# Mutations in a minibinder against an ASCH domain protein

The target is an ASCH domain-containing protein from Bacillota.

Target sequence: MEDRSAAALWQSFKSRSQNVPDHYEAWAFGNTEEMADELAELVLAGKKTATSSNYTLYELEQESLPKVGQHHVLLNGKGEAVAVIMTTAVTVIPYNQVTEEHAFLEGEGDRSLAYWQDVHEPFFTQELETHGLAFHPKIPVLCEQFKVVYRR

Starting binder: DELEEAKRIFEEIYEEYGKKGNDREFYRSARRLMYEVYRRDPKLARKLRQYMRKRLGIPRDARFLRFKI

Computed backbone of the complex, before any changes:
Amino acid sequence: MEDRSAAALWQSFKSRSQNVPDHYEAWAFGNTEEMADELAELVLAGKKTATSSNYTLYELEQESLPKVGQHHVLLNGKGEAVAVIMTTAVTVIPYNQVTEEHAFLEGEGDRSLAYWQDVHEPFFTQELETHGLAFHPKIPVLCEQFKVVYRR
Amino acid sequence: DELEEAKRIFEEIYEEYGKKGNDREFYRSARRLMYEVYRRDPKLARKLRQYMRKRLGIPRDARFLRFKI
């Protein structure tokens, strides 16, 4: 029976690699199991190489930003490890300055900026409301790029 | 209250899986709880996430259950 845990995939990756950091974190995209499965499939298909998150929440919740070179074990909605990814770029930009290129790299729908906005405006609005804040077009968005460096 | 009940459910997940070293089922179950709480009350989900991070000693540079798209 195949072990699909993050630890197993990470150990397999380390055994085939040199100069790999000792630390990783495991996580899944999305805020539902279905979305986590869908976004993981986009990564495996090579369509998703970027992600966005709400920079304001990092500040309010006192969490450190991701750094270039950090490794992550990507999980699907079932909690299974499907790939090792490595952060290649980290940028904080206003929401209304997110580019068509970034939206394309996120890989969802028709990969357009309009589709990206249709998904992210409600998502960021809901997150900000948990802190009593309102959405506005200049909220800072944490844009990360990454690449798959290992997969099962 | 709802937060205290969510914390109790999390502690049951920890006792059942995390404390016994069943990390895959622990993280899957904890994430499922987060999804369920988030669907009903995103503010409650935020508070539960912070409780989990403190309870487990999650470092500041880990994105434990932070939602991204």

All structures and changes in binding described here are computed predictions, not measurements.

## 1. R31->S and P42->R

Binder R31, in helix 2, rests against target A28, and binder P42, in helix 3, against target Q126. The predicted effect on binding is strongly unfavorable. The variant cannot be placed reliably on the target, so contacts offer no explanation.

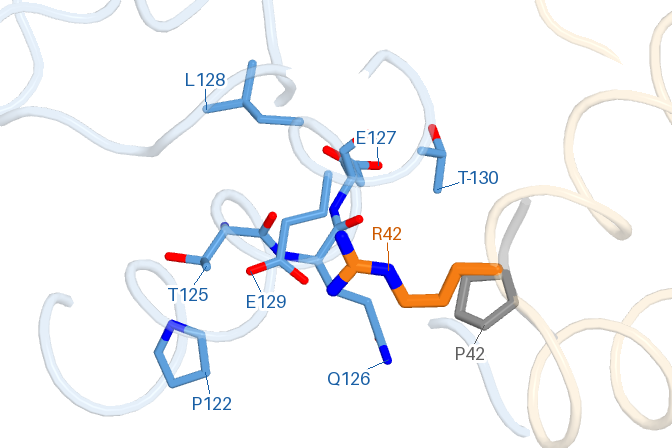
P42->R, overlaid on the earlier pose near target Q126 and T130, with the old side chain gray, the new one orange and target residues blue. These views use one predicted model apiece and draw its polar contacts as dashes; the description keeps to bonds found in a majority of the models.

## 2. P42->Q and F67->N

Binder P42 touches target Q126, while F67, in the binder's C-terminal loop, packs against target N31 and F123. Against the working design, the variant loses heavily on predicted affinity. No dependable pose emerges. Losing an aromatic contact or proline's backbone restraint may be responsible.

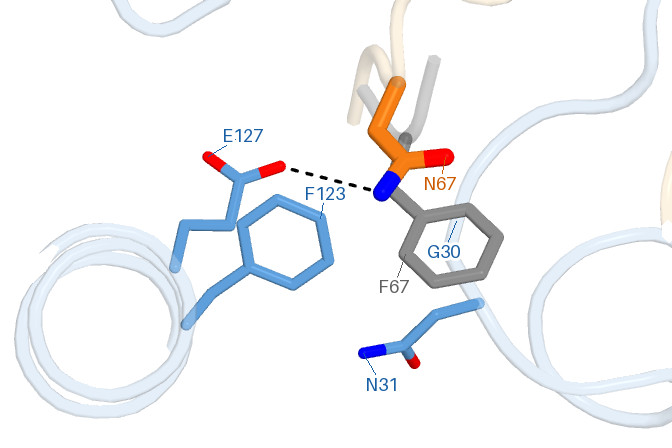
F67->N with target G30, N31, F123 and E127.

## 3. P42->Y and R49->N

Alongside the proline, this round replaces binder R49, which forms salt bridges from helix 3 to target E61 and E63. With both mutations in place, the target is predicted to be engaged less well. The binder shifts, and its Y42 hydrogen-bonds to target E61 and H131, but its N49 holds no lasting contact. The new bonds probably cannot repay the lost charge pairs.

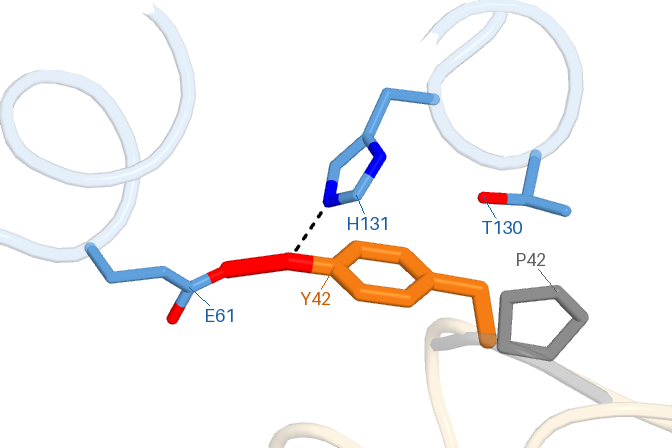
P42->Y with target E61, T130 and H131, the old binder overlaid on the new pose.

## 4. R32->K and R53->E

Binder R32 (helix 2) pairs with target E33, and binder R53 (helix 3) with target E63. The computed effect is strongly unfavorable. Binder K32 only grazes its partner, E53 makes no stable contact, and R60 lets go of target Q62 and S64. A carboxylate facing this acidic patch is plausibly repelled, though the shorter lysine may also contribute.

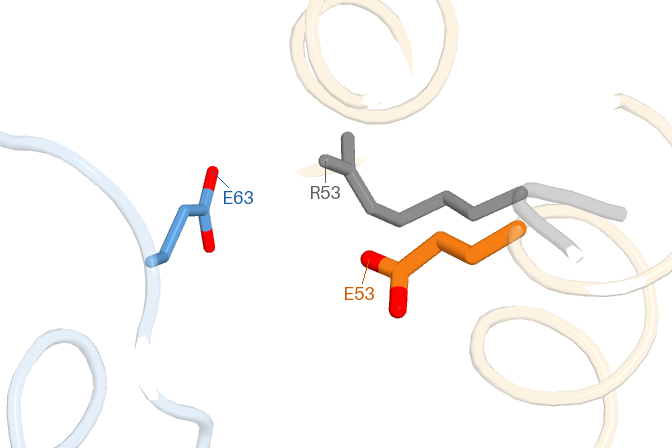
R53->E with target E63.

## 5. R49->A and K68->V

Binder R49 bridges target E61 and E63. Binder K68, in the terminal loop, lies against target W27 and S53 and pairs with E144. The variant loses to the working design on predicted affinity. Binder V68 packs against target W27, F29 and T51, and binder R63 takes over the E144 salt bridge. Nothing replaces the bridges from position 49, making their loss the likelier cause.

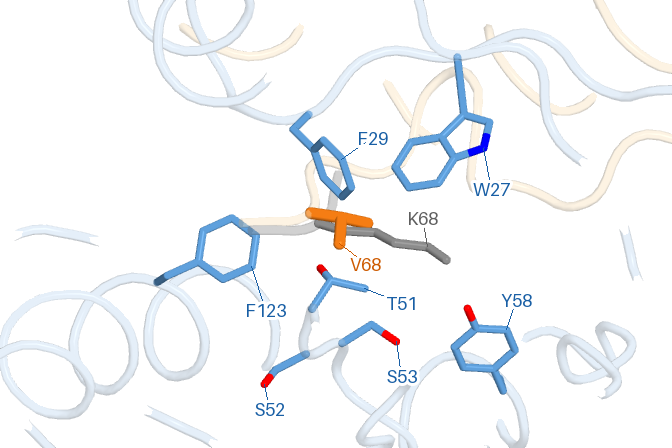
K68->V with target W27, F29, T51 and S53.

## 6. Y35->F and R53->E

Binder Y35, in helix 2, covers target N31, T32 and E33, while binder R53 pairs with target E63. Modelled engagement is far worse than with the working design. The pose is too uncertain to read. A second large loss with R53->E fits charge repulsion, but leaves the tyrosine hydroxyl's role unresolved.

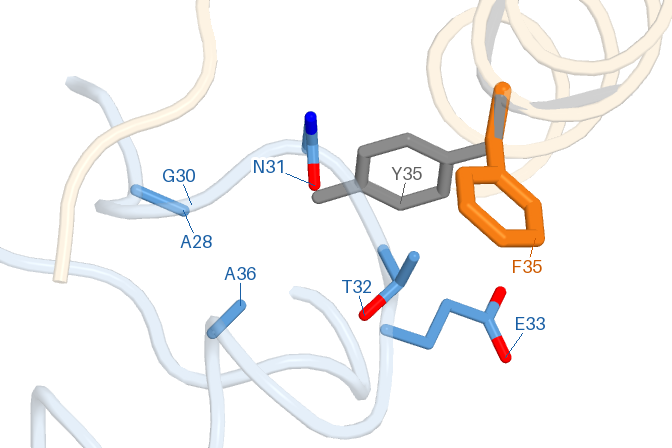
Y35->F, overlaid on the earlier pose, with target N31, T32 and E33.

## 7. I58->P and K68->I

Binder I58, in the loop after helix 3, has no regular target contact, whereas binder K68 meets target W27, S53 and E144. The predicted effect is strongly favorable, and both mutations enter the working design.

Binder I68 packs against target W27, F29 and T51, keeping the backbone hydrogen bond to G30. Binder R31 gains a bond to the target F29 backbone, and binder R53 trades its salt bridge for a bond to the target E61 backbone. Binder P58 remains off the interface but may stiffen the loop. Isoleucine suits the aromatic surface, yet valine made the same contacts in a losing variant, so neither mutation can be credited alone.

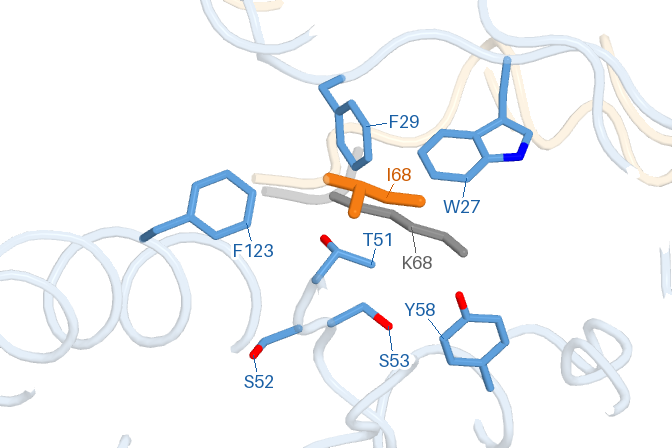
K68->I with target W27, F29, T51 and S53.

## 8. I68->T and I69->K

Binder I68 lies against target W27, F29 and T51, and the terminal I69 against target G30, M35, H120 and F123. Against the working design, the variant wins on predicted affinity, and both mutations are carried forward.

Binder T68 hydrogen-bonds to target W27 and packs on S53. Binder K69 retains most of the isoleucine's packing and forms a salt bridge with target E108. The site appears to reward side chains that combine a nonpolar surface with a polar group able to find a partner.

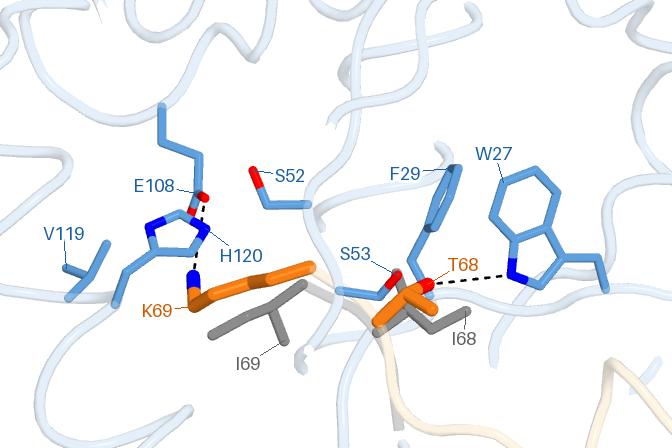
I68->T and I69->K with target W27, S53, E108, V119 and H120.

## 9. S29->H and R31->I

In helix 2, binder S29 makes no persistent contact, while binder R31 touches target A28 and hydrogen-bonds to the backbone of F29 and G30. With these mutations, predicted engagement is far worse. Binder H29 finds no partner, and I31 settles against target L75. Isoleucine cannot donate arginine's side-chain hydrogen bonds, a likely source of the loss.

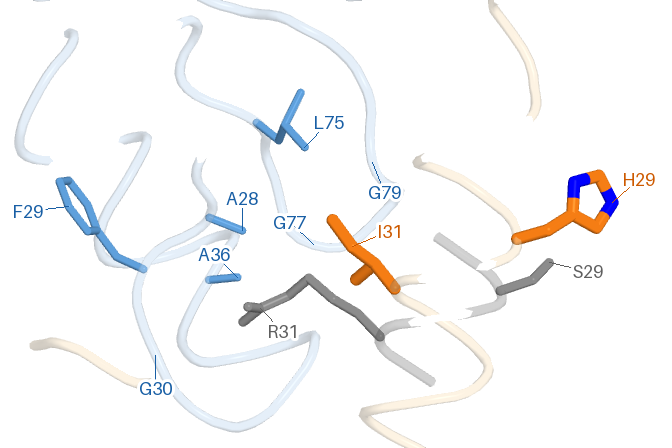
S29->H and R31->I with target A28, F29, G30 and L75.

## 10. N22->L and A62->V

Both are binder loop positions: N22 has no settled contact, and A62 brushes target E25. The computed effect is unfavorable. Neither new side chain holds on to the target, and the small contact changes do not explain the result.

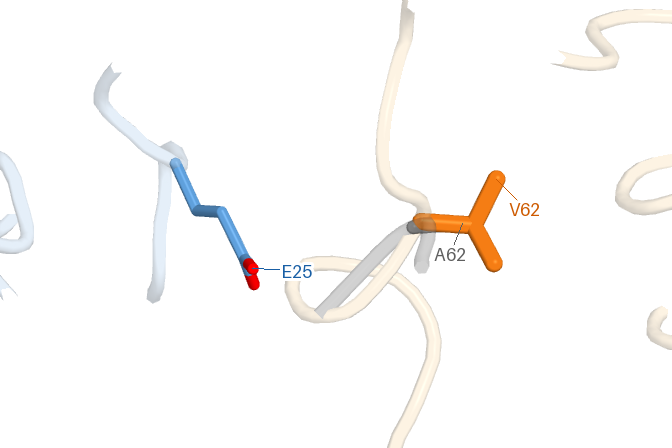
A62->V with target E25.

## 11. R28->K and R53->A

Binder R28, in helix 2, leans on target K78. Binder R53 bonds to the target E61 backbone and packs against E63. The variant falls far behind the working design on predicted affinity. Binder K28 preserves its contact, but A53 makes none, and binder Y38 loses its bond to the target E127 backbone. Since alanine is uncharged, the losses with position 53 mutated may reflect the missing arginine, beyond any repulsion.

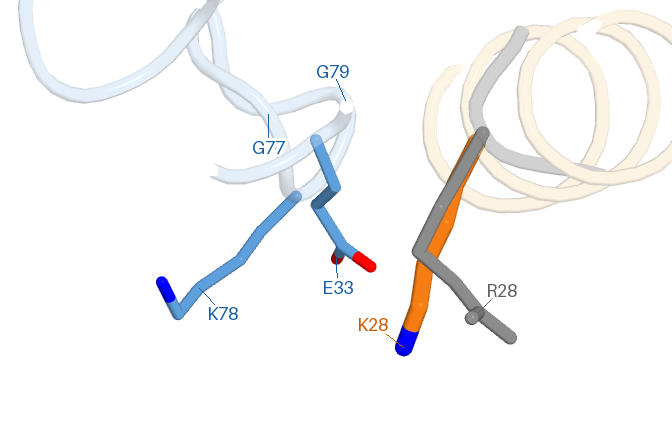
R28->K with target E33, G77, K78 and G79.

## 12. Y27->F and D61->N

Binder Y27, in helix 2, packs against target A26 and L75. Binder D61, in the terminal loop, touches target S64 and sits near the like-charged E25. The target is predicted to be engaged less well than by the working design. Binder F27 keeps the packing, N61 loses contact, and D23 releases target S5, A6 and A7. Any relief of repulsion seems insufficient to offset these losses.

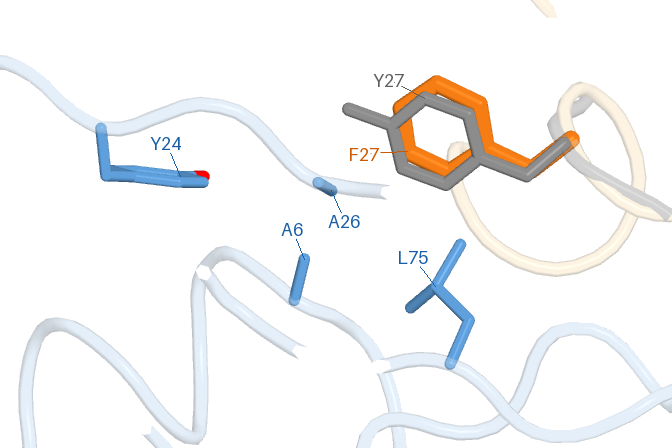
Y27->F with target A6, Y24, A26 and L75.

## 13. Y27->F and R31->I

Binder Y27 contacts target A26 and L75, and binder R31 bonds to the target backbone at F29 and G30. The modelled effect is strongly unfavorable. Binder F27 additionally reaches target A6, but I31 makes only glancing contacts, and binder R32 loses its salt bridge to target E33. Extra nonpolar contact again seems a poor exchange for polar anchors.

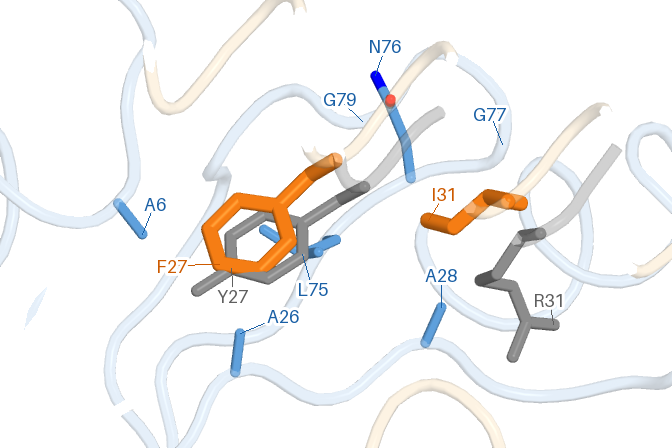
Y27->F and R31->I with target A6, A26, A28 and L75.

## 14. Q50->K and D61->N

Binder Q50, in helix 3, skims target E61, and binder D61 rests on target S64. Against the working design, the variant loses on computed affinity. Neither replacement maintains a contact, and binder T68 swaps its hydrogen bond to target W27 for bonds to T51 and S52. Added positive charge apparently offers little without a partner.

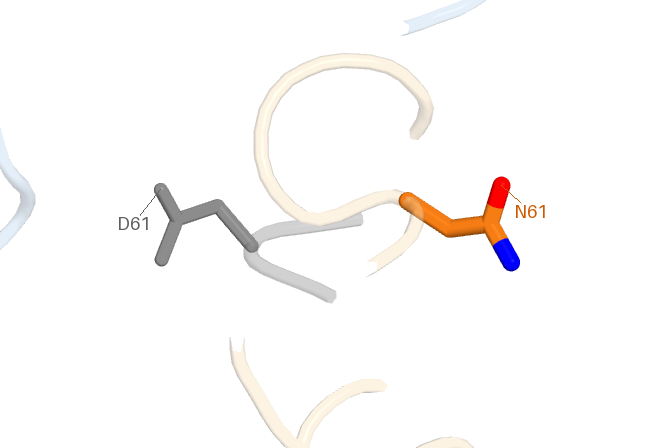
D61->N, with the old binder overlaid on the new pose and no target residue near enough to draw.

## 15. D61->N and L65->V

Binder D61 touches target S64, while binder L65, in the same loop, has no consistent contact. With both replaced, predicted engagement is far worse. Binder N61 only brushes target Y24 and E25, V65 stays clear, and D23 loses its bonds to target A6 and A7. Every variant with D61->N has lost, hinting that aspartate helps shape the loop, although it was never changed alone.

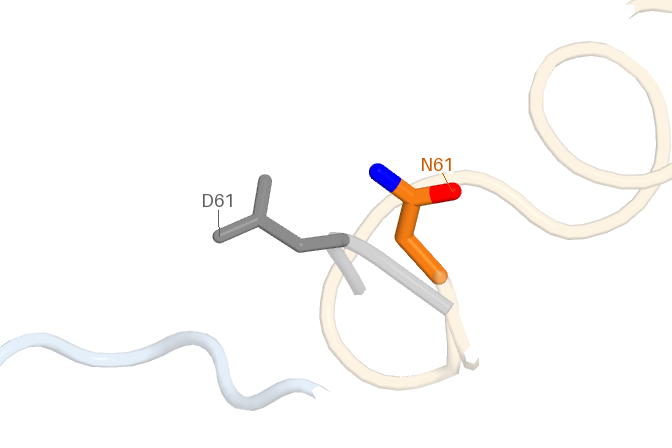
D61->N, with the old binder overlaid on the new pose and no target residue within drawing range.

## 16. R31->I and L65->V

Binder R31 anchors to the backbone of target F29 and G30, and binder L65 lacks a stable partner. The predicted effect is unfavorable. Binder I31 moves against target L75, and V65 lightly touches target W27, A28 and G30. The missing arginine hydrogen bonds remain a plausible cause.

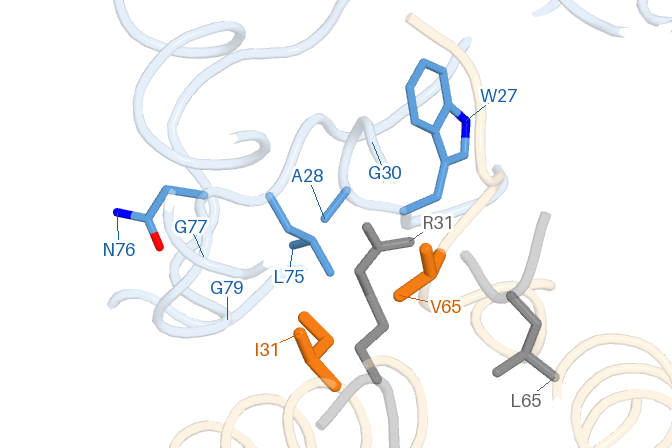
R31->I and L65->V with target W27, A28, G30 and L75.

## The best design and what the predictions favor

The round 8 design, carrying I58->P, K68->T and I69->K, is best overall and is predicted to bind far better than the starting binder.

Final sequence: DELEEAKRIFEEIYEEYGKKGNDREFYRSARRLMYEVYRRDPKLARKLRQYMRKRLGPPRDARFLRFTK

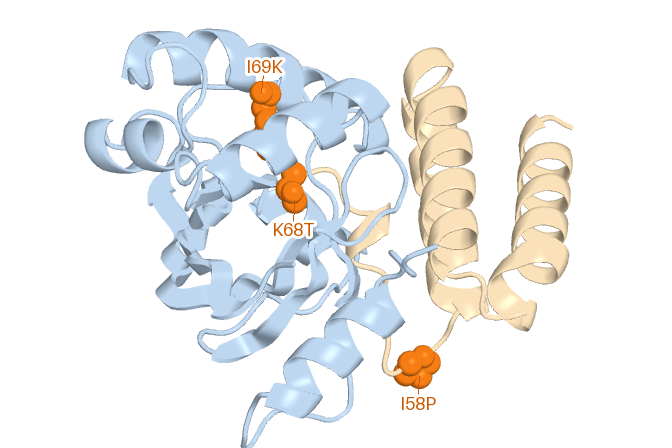
The final complex, with the target pale blue, the binder pale orange and the side chains that differ from the start as orange spheres.

Because mutations came in pairs, single-position preferences are inferences. The predictions favor a binder tail with proline at 58, a compact hydrogen-bonding residue at 68 beside target W27, and lysine at 69 packing against target M35, H120 and F123 while reaching E108.

On the helices, they favor arginine at binder position 31 for the target backbone at F29 and G30, at 32 for target E33, and at 49 and 53 for target E61 and E63. They also support retaining binder Y27, Y35 and F67 for aromatic packing, along with P42 and D61. They disfavor shortening those arginines, placing an acid opposite the target's glutamate patch, and trading hydrogen bonds at binder position 31 for nonpolar contact.